Biochemist: The target is a SWIM-type domain-containing protein: MKPILNTEDIKKLKIDERLIECSCGKVNYYRFLCFHPRNTNYVILLNHCEEPERFYVQHLIDRFYIDYTTRDIITYRRDYAIKKLKEFEQALSELGDKDEL

The starting nanobody is: EVQLVESGGGLVKPGGSLRLSCAASGFTFSKWEMAWFRQAPGKEREFVSAINDGGGTKYADSVKGRFTISRDNAKNSLYLQMNSLRAEDTAVYYCAALAKGRGDEDLELLVLYWGQGTLVTVSS

A model of the two together, with the target as the first chain:
């Protein structure tokens, strides 16, 4: 999958091009509709119900992806779970023997 | 090309009625929240009524009980039935198509497409 890195990546999107938002282990599905006709700081995406939603352009950067596969989605969710497990293991390790009593 | 074309405006006496229509094209009408706004001479444009894609309606306090918004998704049309008209209802009425927001936003800030407007004059 390819990240959206800048506004030029957004300008290359075609109508109905599929995007995902990856955040906090969640994957949300969208399709590109257009830039806002009077304010190009906003884009309009269709959500999974095909309803138009307005997004600030900067919210797509480093958060939305194109050219994704089912493998990419599973990989993202697995990698997030591994990261959370490591954080818990480190937190437990930092407690050491302080849990007595 | 997205188009919103209002019709049904005109001159009417106080206490009279008018029905506004908005013909929509260039988008999947049934998936969009639609609204009416109005702008009186020398005033800011104000919200009148909205209808979401599920048929839920919202009205400004100044028009509740007098105005009824409706939609016909088969005809790609939005309507505003205006009853018990008053002089203060005199304005240009605009059809609007709205995107969903991500918070507590003014409905005008969510408008993507405006119609050209239709004039309603309420006068003796």
């Amino acid at each position: 999958m390819k990240p959206i890195l800048n506004t030029e990546d957004i300008k290359k999107l075609k109508i109905d091009e599929r995007l995902i938002e990856c955040s906090c282990g969640k994957v949300n599905y969208y399709r590109f509709l257009c830039f806002h006709p009077r304010n190009t700081n906003y884009v309009i995406l269709l959500n999974h119900c095909e309803e138009p939603e307005r997004f600030y352009v900067q919210h797509l950067i480093d958060r939305f992806y194109i050219d994704y596969t089912t493998r990419d989605i599973i990989t993202y969710r697995r990698d997030y779970a591994i990261k959370k497990l490591k954080e818990f293991e480190q937190a437990l390790s930092e407690l050491g023997d302080k849990d007595e009593l | 090309e997205v188009q919103l074309v209002e019709s049904g405006g005109g001159l009417v006496k106080p206490g009279g009625s008018l029905r506004l229509s908005c013909a929509a094209s260039g988008f999947t009408f049934s998936k969009w929240e639609m609204a009416w706004f109005r702008q009186a001479p020398g005033k800011e444009r104000e919200f009148v009524s909205a209808i979401n894609d599920g048929g839920g309606t919202k009205y400004a306090d100044s028009v509740k009980g007098r105005f009824t918004i409706s939609r016909d998704n088969a005809k790609n049309s939005l309507y505003l039935q205006m009853n018990s008209l008053r002089a203060e209802d005199t304005a240009v009425y605009y059809c609007a198509a709205l995107a969903k927001g991500r918070g507590d936003e003014d409905l005008e800030l969510l408008v993507l497409y405006w119609g050209q407007g239709t004039l309603v004059t309420v006068s003796s």

Structural biologist: All structures and binding outcomes here are computed predictions, not assay results.

Biochemist: Numbering each chain sequentially, what about the binder swaps L to I at position 112 and Y to D at position 113?

Structural biologist: In the binder's CDR3 loop, L112 rests against target P37 and I44, with a backbone hydrogen bond to R38, which Y113 grazes. The pair is predicted to weaken binding. No reliable pose emerges, so contacts cannot explain why.

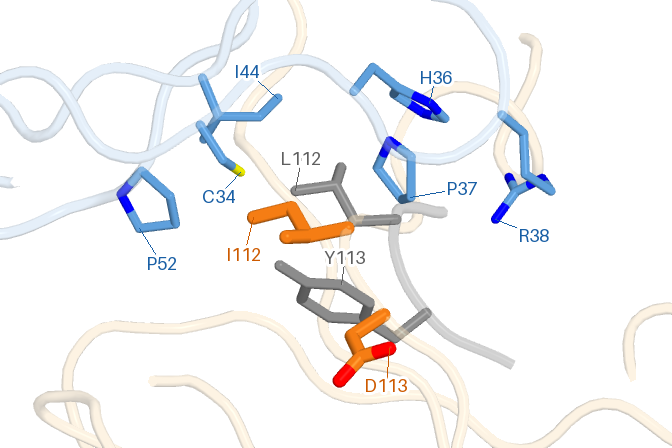
L to I at position 112 and Y to D at position 113 near target P37, R38 and I44, with old side chains gray, new ones orange and target residues blue. Throughout, dashed lines are the polar contacts of just the one model drawn; the description keeps to bonds found in a majority of the models.

Biochemist: And W to F at position 32 with L to A at position 112?

Structural biologist: W32, in CDR1, covers target L33 and P52, while L112 meets P37 and I44. The predicted effect is negative. The pose is uncertain, though both smaller side chains might bury less nonpolar surface.

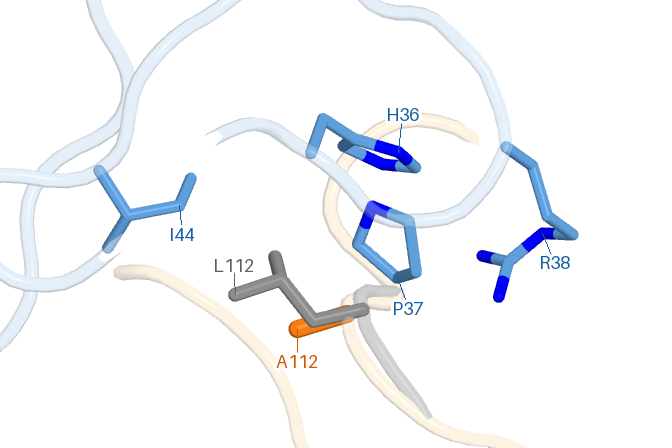
L to A at position 112, overlaid on the earlier pose, near target P37 and I44.

Biochemist: What about L to I at position 112 alone?

Structural biologist: Replacing that leucine beside target P37 and I44 is predicted to strengthen binding, making this the baseline. Isoleucine keeps the contacts and adds target H36, so its branching probably fits better. This also implicates D113 in the first variant's loss.

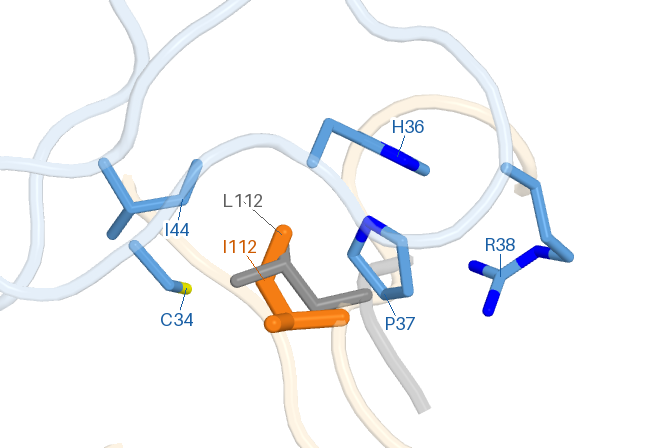
L to I at position 112 beside target H36, P37 and I44.

Biochemist: Take E to P at position 33, E to D at position 105 and V to A at position 111.

Structural biologist: Neither glutamate has a steady partner here; V111 makes backbone hydrogen bonds to target H36 and R38. The result is a predicted loss. P33 brushes target P52, D105 stays unpaired, A111 bonds only to R38, and binder K100 leaves target E53. No single swap can be blamed.

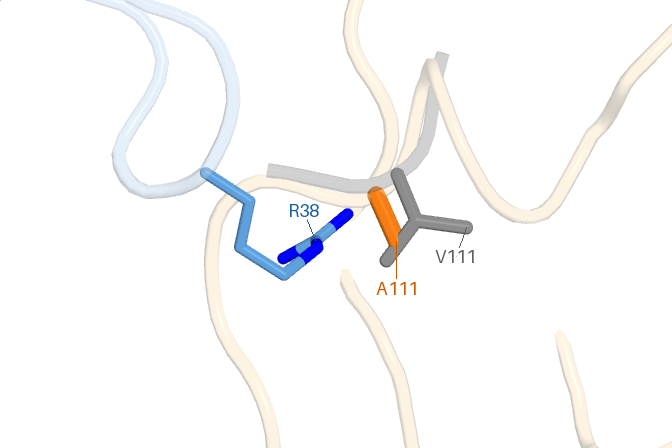
V to A at position 111 beside target R38.

Biochemist: How does K to R at position 31 fare?

Structural biologist: K31 hydrogen-bonds to the backbone of target C49 and lies against E50. The swap is predicted to weaken binding. Arginine keeps E50 but loses the bond, suggesting that geometry matters beyond positive charge.

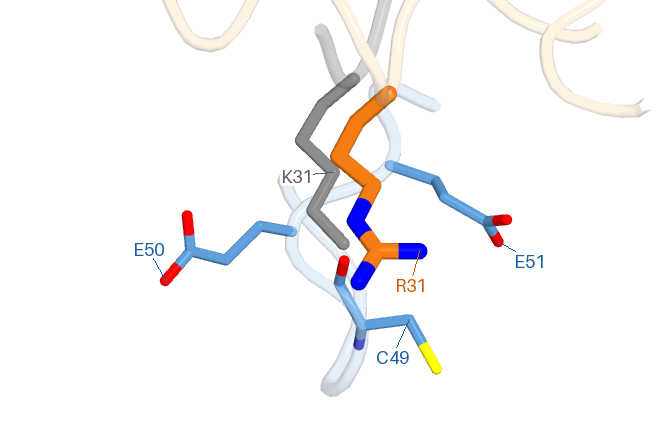
K to R at position 31 near target C49 and E50.

Biochemist: And L to E at position 98, L to T at position 110 and I to P at position 112?

Structural biologist: L98 skims target P52, L110 leans on R54, and I112 sits against H36, P37 and I44. The predicted loss is large. There is no dependable pose, but reduced nonpolar surface and proline's constrained backbone could both contribute.

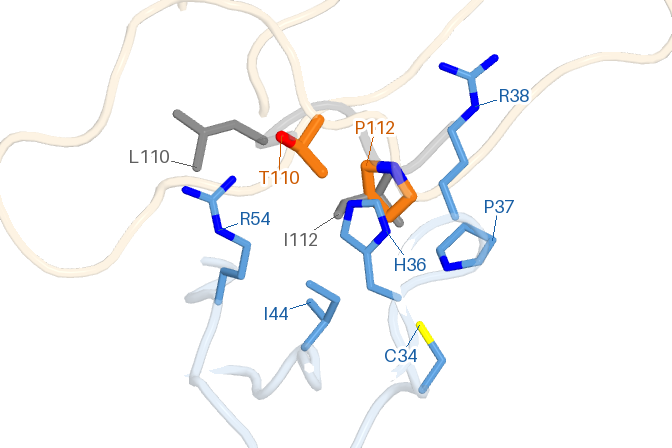
I to P at position 112 and L to T at position 110 near target P37, I44 and R54.

Biochemist: What of W to L at position 32, L to K at position 109 and Y to L at position 113?

Structural biologist: W32 covers target L33 and P52; L109 nestles among H36, N39, Y42 and R54; Y113 grazes L33 and C34. The predicted effect is strongly negative. Without a trustworthy pose, repulsion between lysine and target R54 is only a possibility.

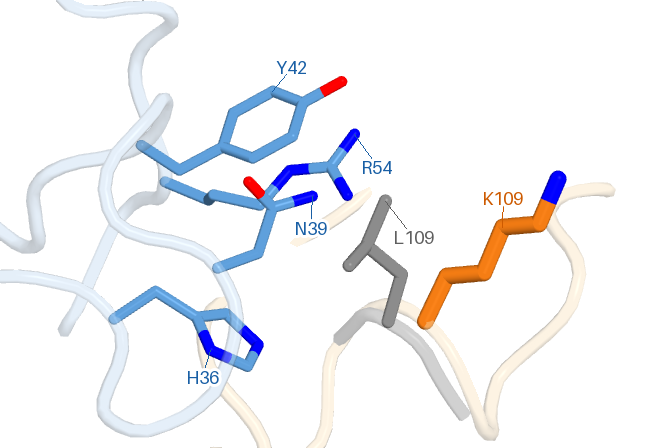
L to K at position 109, overlaid on the earlier pose, near target Y42 and R54.

Biochemist: Consider W to Y at position 32 with V to S at position 111.

Structural biologist: The originals meet target L33 and P52, and H36 and R38, respectively. This is predicted to weaken binding greatly. The binder cannot be placed reliably; perhaps smaller, more polar side chains suit these sites poorly.

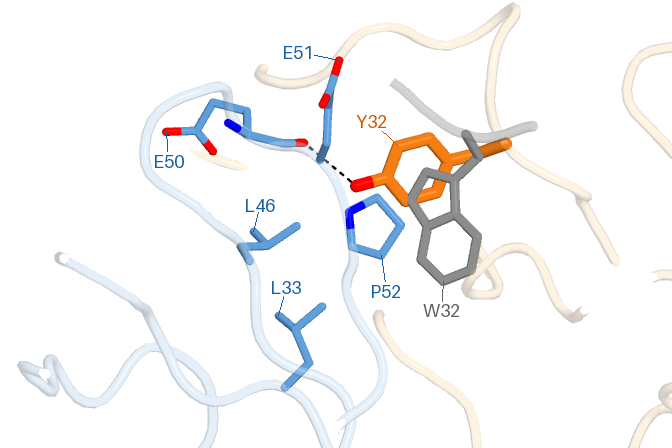
W to Y at position 32 near target L33 and P52.

Biochemist: And D to S at position 53 with L to T at position 109?

Structural biologist: D53, in CDR2, sits near the similarly negative target E51, while L109 touches H36, N39, Y42 and R54. A predicted gain makes this the baseline. S53 hydrogen-bonds to E51, T109 makes a backbone hydrogen bond to R54, and binder E105 forms a salt bridge with R54. Relieved repulsion is plausible, though neither swap is isolated.

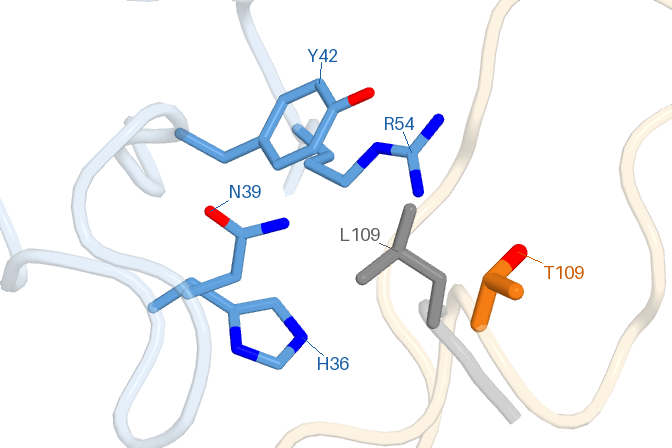
L to T at position 109 among target H36, N39, Y42 and R54.

Biochemist: How about W to F at position 32, V to A at position 111 and I to L at position 112?

Structural biologist: W32 spans target L33 and P52; the other two line the H36 to R38 loop. The predicted effect is negative. A111 keeps both backbone bonds, but F32 loses L33 and L112 loses H36, suggesting poorer packing.

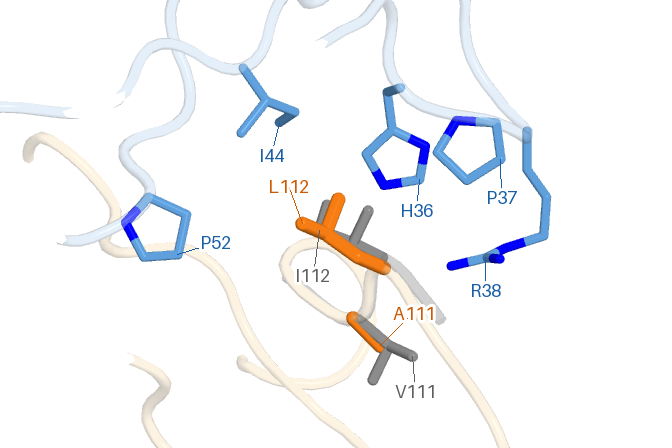
I to L at position 112 and V to A at position 111 near target H36, P37 and R38.

Biochemist: What does I to A at position 112 do alone?

Structural biologist: I112 contacts target H36, P37, R38 and I44, and trimming it brings a large predicted loss. Alanine retains only P37, and binder W32 loses target L33. New contacts elsewhere apparently cannot replace the missing hydrophobic bulk.

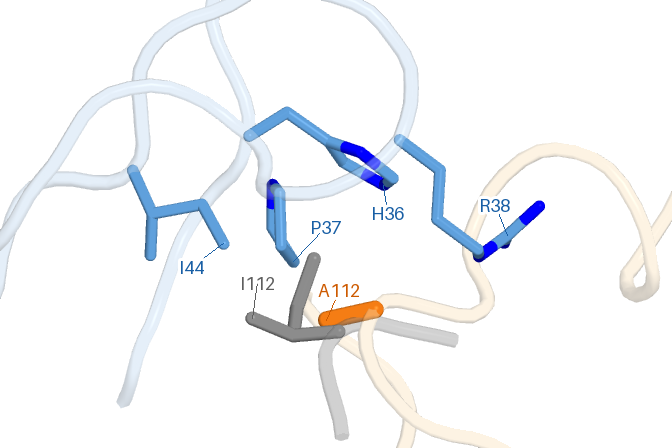
I to A at position 112 beside target H36, P37 and I44.

Biochemist: And E to Q at position 105?

Structural biologist: E105 has that salt bridge with target R54. Predicted binding is essentially unchanged, so the baseline stays. Glutamine hydrogen-bonds to R54 instead, suggesting the charge is dispensable.

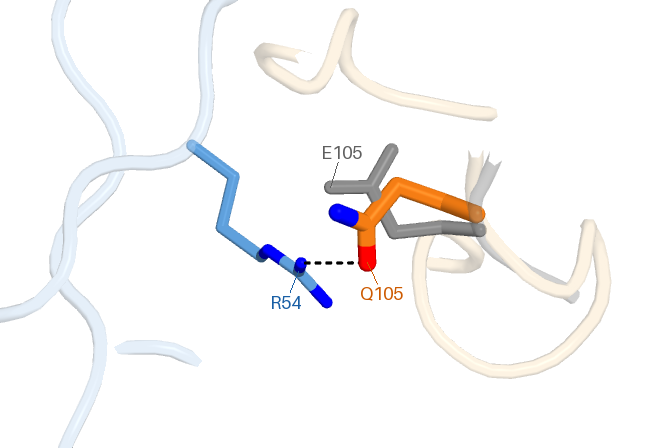
E to Q at position 105 beside target R54.

Biochemist: Take V to I at position 111 with Y to R at position 113.

Structural biologist: V111 bonds to target H36 and R38, and Y113 lightly touches L33 and C34. The pair is predicted to weaken binding sharply. I111 keeps those bonds, but binder I112 loses H36. R113 approaches target R38 and binder R102 nears target R63, so charge repulsion may contribute.

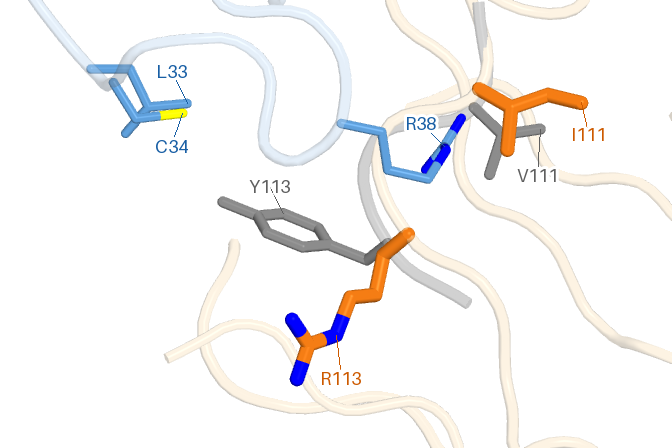
V to I at position 111 and Y to R at position 113 near target L33, C34 and R38.

Biochemist: What about K to Y at position 31, T to D at position 109 and I to P at position 112?

Structural biologist: The originals hydrogen-bond to target C49, R54 and R38, respectively. The predicted effect is strongly negative. Y31 moves to target D16, L33 and L46, and D109 lies against Y42 and R54. P112 keeps isoleucine's partners, but binder L110 loses R54 and V111 loses H36, hinting at a shifted loop.

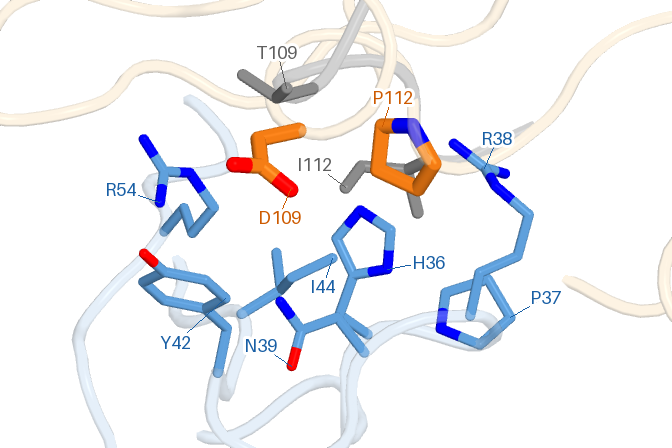
I to P at position 112 and T to D at position 109 near target P37, Y42 and R54.

Biochemist: And K to Y at position 31, W to F at position 32 and K to A at position 58?

Structural biologist: K31 meets target C49 and E50, W32 meets L33 and P52, and K58 has no regular partner. A large predicted loss follows. Y31 touches L46, E50 and P52 without the C49 bond, and F32 keeps only P52, so a poorer CDR1 fit may be responsible.

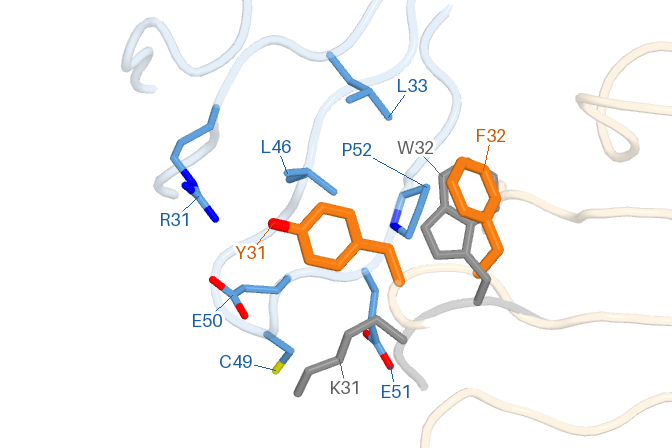
K to Y at position 31 and W to F at position 32 near target L33, C49 and P52.

Biochemist: Suppose K to Y at position 31 comes with I to L at position 112.

Structural biologist: K31 bonds to target C49, and I112 lies against H36, P37 and I44. This is predicted to weaken binding. Leucine keeps those partners here, but Y31 again trades C49 for L46 and P52. Binder W32 loses L33 and A99 loses I44 and P52, perhaps because tyrosine crowds them.

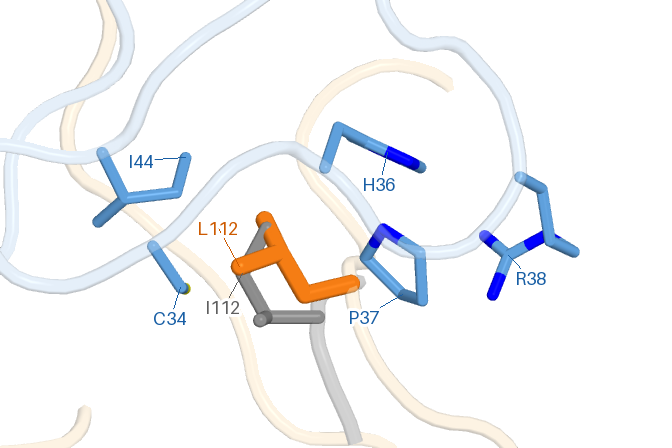
I to L at position 112 beside target H36, P37 and I44.

Biochemist: What of K to L at position 31, K to R at position 100 and V to W at position 111?

Structural biologist: K31 bonds to target C49, and V111 to H36 and R38. K100 touches E53, forms a salt bridge with E51 and pairs backbones with P52 and R54. The predicted loss is large. L31 touches only L46, R100 retains only R54, and W111 only R38. The missing bonds may add up.

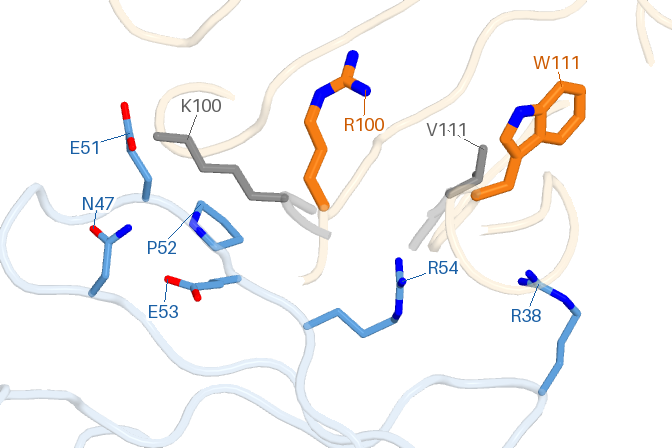
K to R at position 100 and V to W at position 111 near target R38, E51 and R54.

Biochemist: And W to I at position 32 with V to Y at position 111?

Structural biologist: W32 rests on target L33 and P52, and V111 adjoins H36 and R38. The predicted effect is strongly negative. No credible pose is available to explain it.

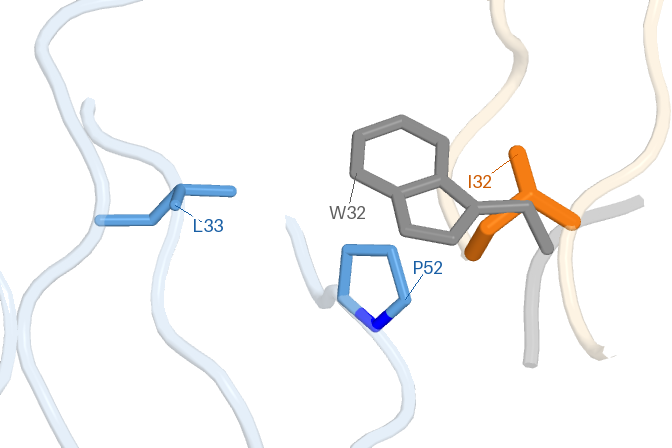
W to I at position 32 near target L33 and P52.

Biochemist: How about T to L at position 109, L to D at position 110 and V to A at position 111?

Structural biologist: T109 and L110 both contact target R54, while V111 bonds to H36 and R38. The combination is predicted to strengthen binding and becomes the baseline. L109 regains H36, N39 and Y42, D110 forms a salt bridge with R54, and A111 and binder E108 make backbone bonds to R38. Packing and charge pairing probably outweigh binder K100 losing target E51 and P52, though no swap earns sole credit.

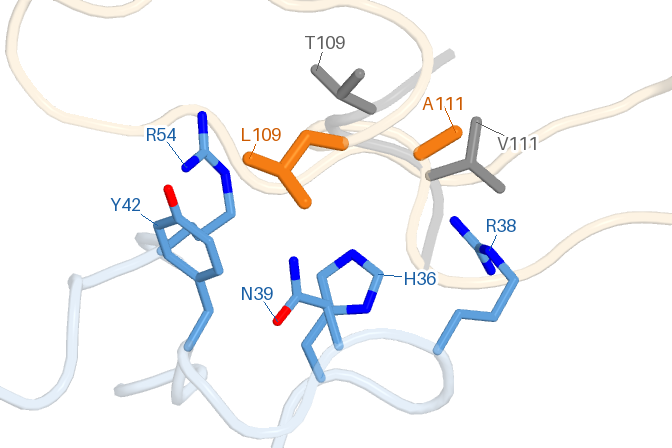
T to L at position 109 and V to A at position 111 near target H36, R38, Y42 and R54.

Biochemist: Which design is best overall?

Structural biologist: That one, with a large predicted gain over the start, from which it differs by S53, D110, A111 and I112: EVQLVESGGGLVKPGGSLRLSCAASGFTFSKWEMAWFRQAPGKEREFVSAINSGGGTKYADSVKGRFTISRDNAKNSLYLQMNSLRAEDTAVYYCAALAKGRGDEDLELDAIYWGQGTLVTVSS

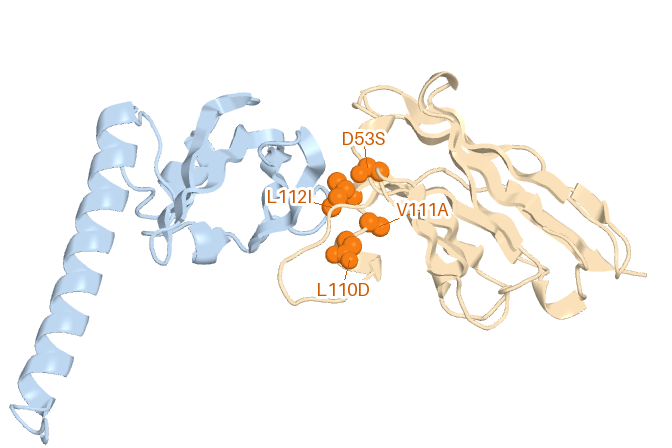
The final complex, with the target pale blue, the binder pale orange and side chains differing from the start as orange spheres.

Biochemist: So what does this target want from a binder?

Structural biologist: The predictions favor a CDR3 that combines nonpolar packing with backbone hydrogen bonds to target H36, R38 and R54. Isoleucine at binder position 112, against target H36, P37 and I44, has the clearest support: it beats leucine, and alanine falls far short. In CDR1, lysine at 31 reaches target C49, and tryptophan at 32 spans L33 and P52. Every variant replacing W32 shows a predicted loss, though always alongside other swaps.

Combined swaps also favor leucine at 109 against target Y42, an acid at 110 facing R54, and a small, neutral hydrogen-bonding residue at 53 beside E51. Position 111 bonds through backbone and can accommodate alanine, while 105 tolerates glutamine. Binder A99, K100 and R102 complete the modelled interface along the target's P52 to F55 strand.

The predictions argue against shrinking 32 or 112, giving up the bond from 31 to target C49, placing aspartate at 113 and, more tentatively, putting an acid at 53 or bulky aromatics at 111.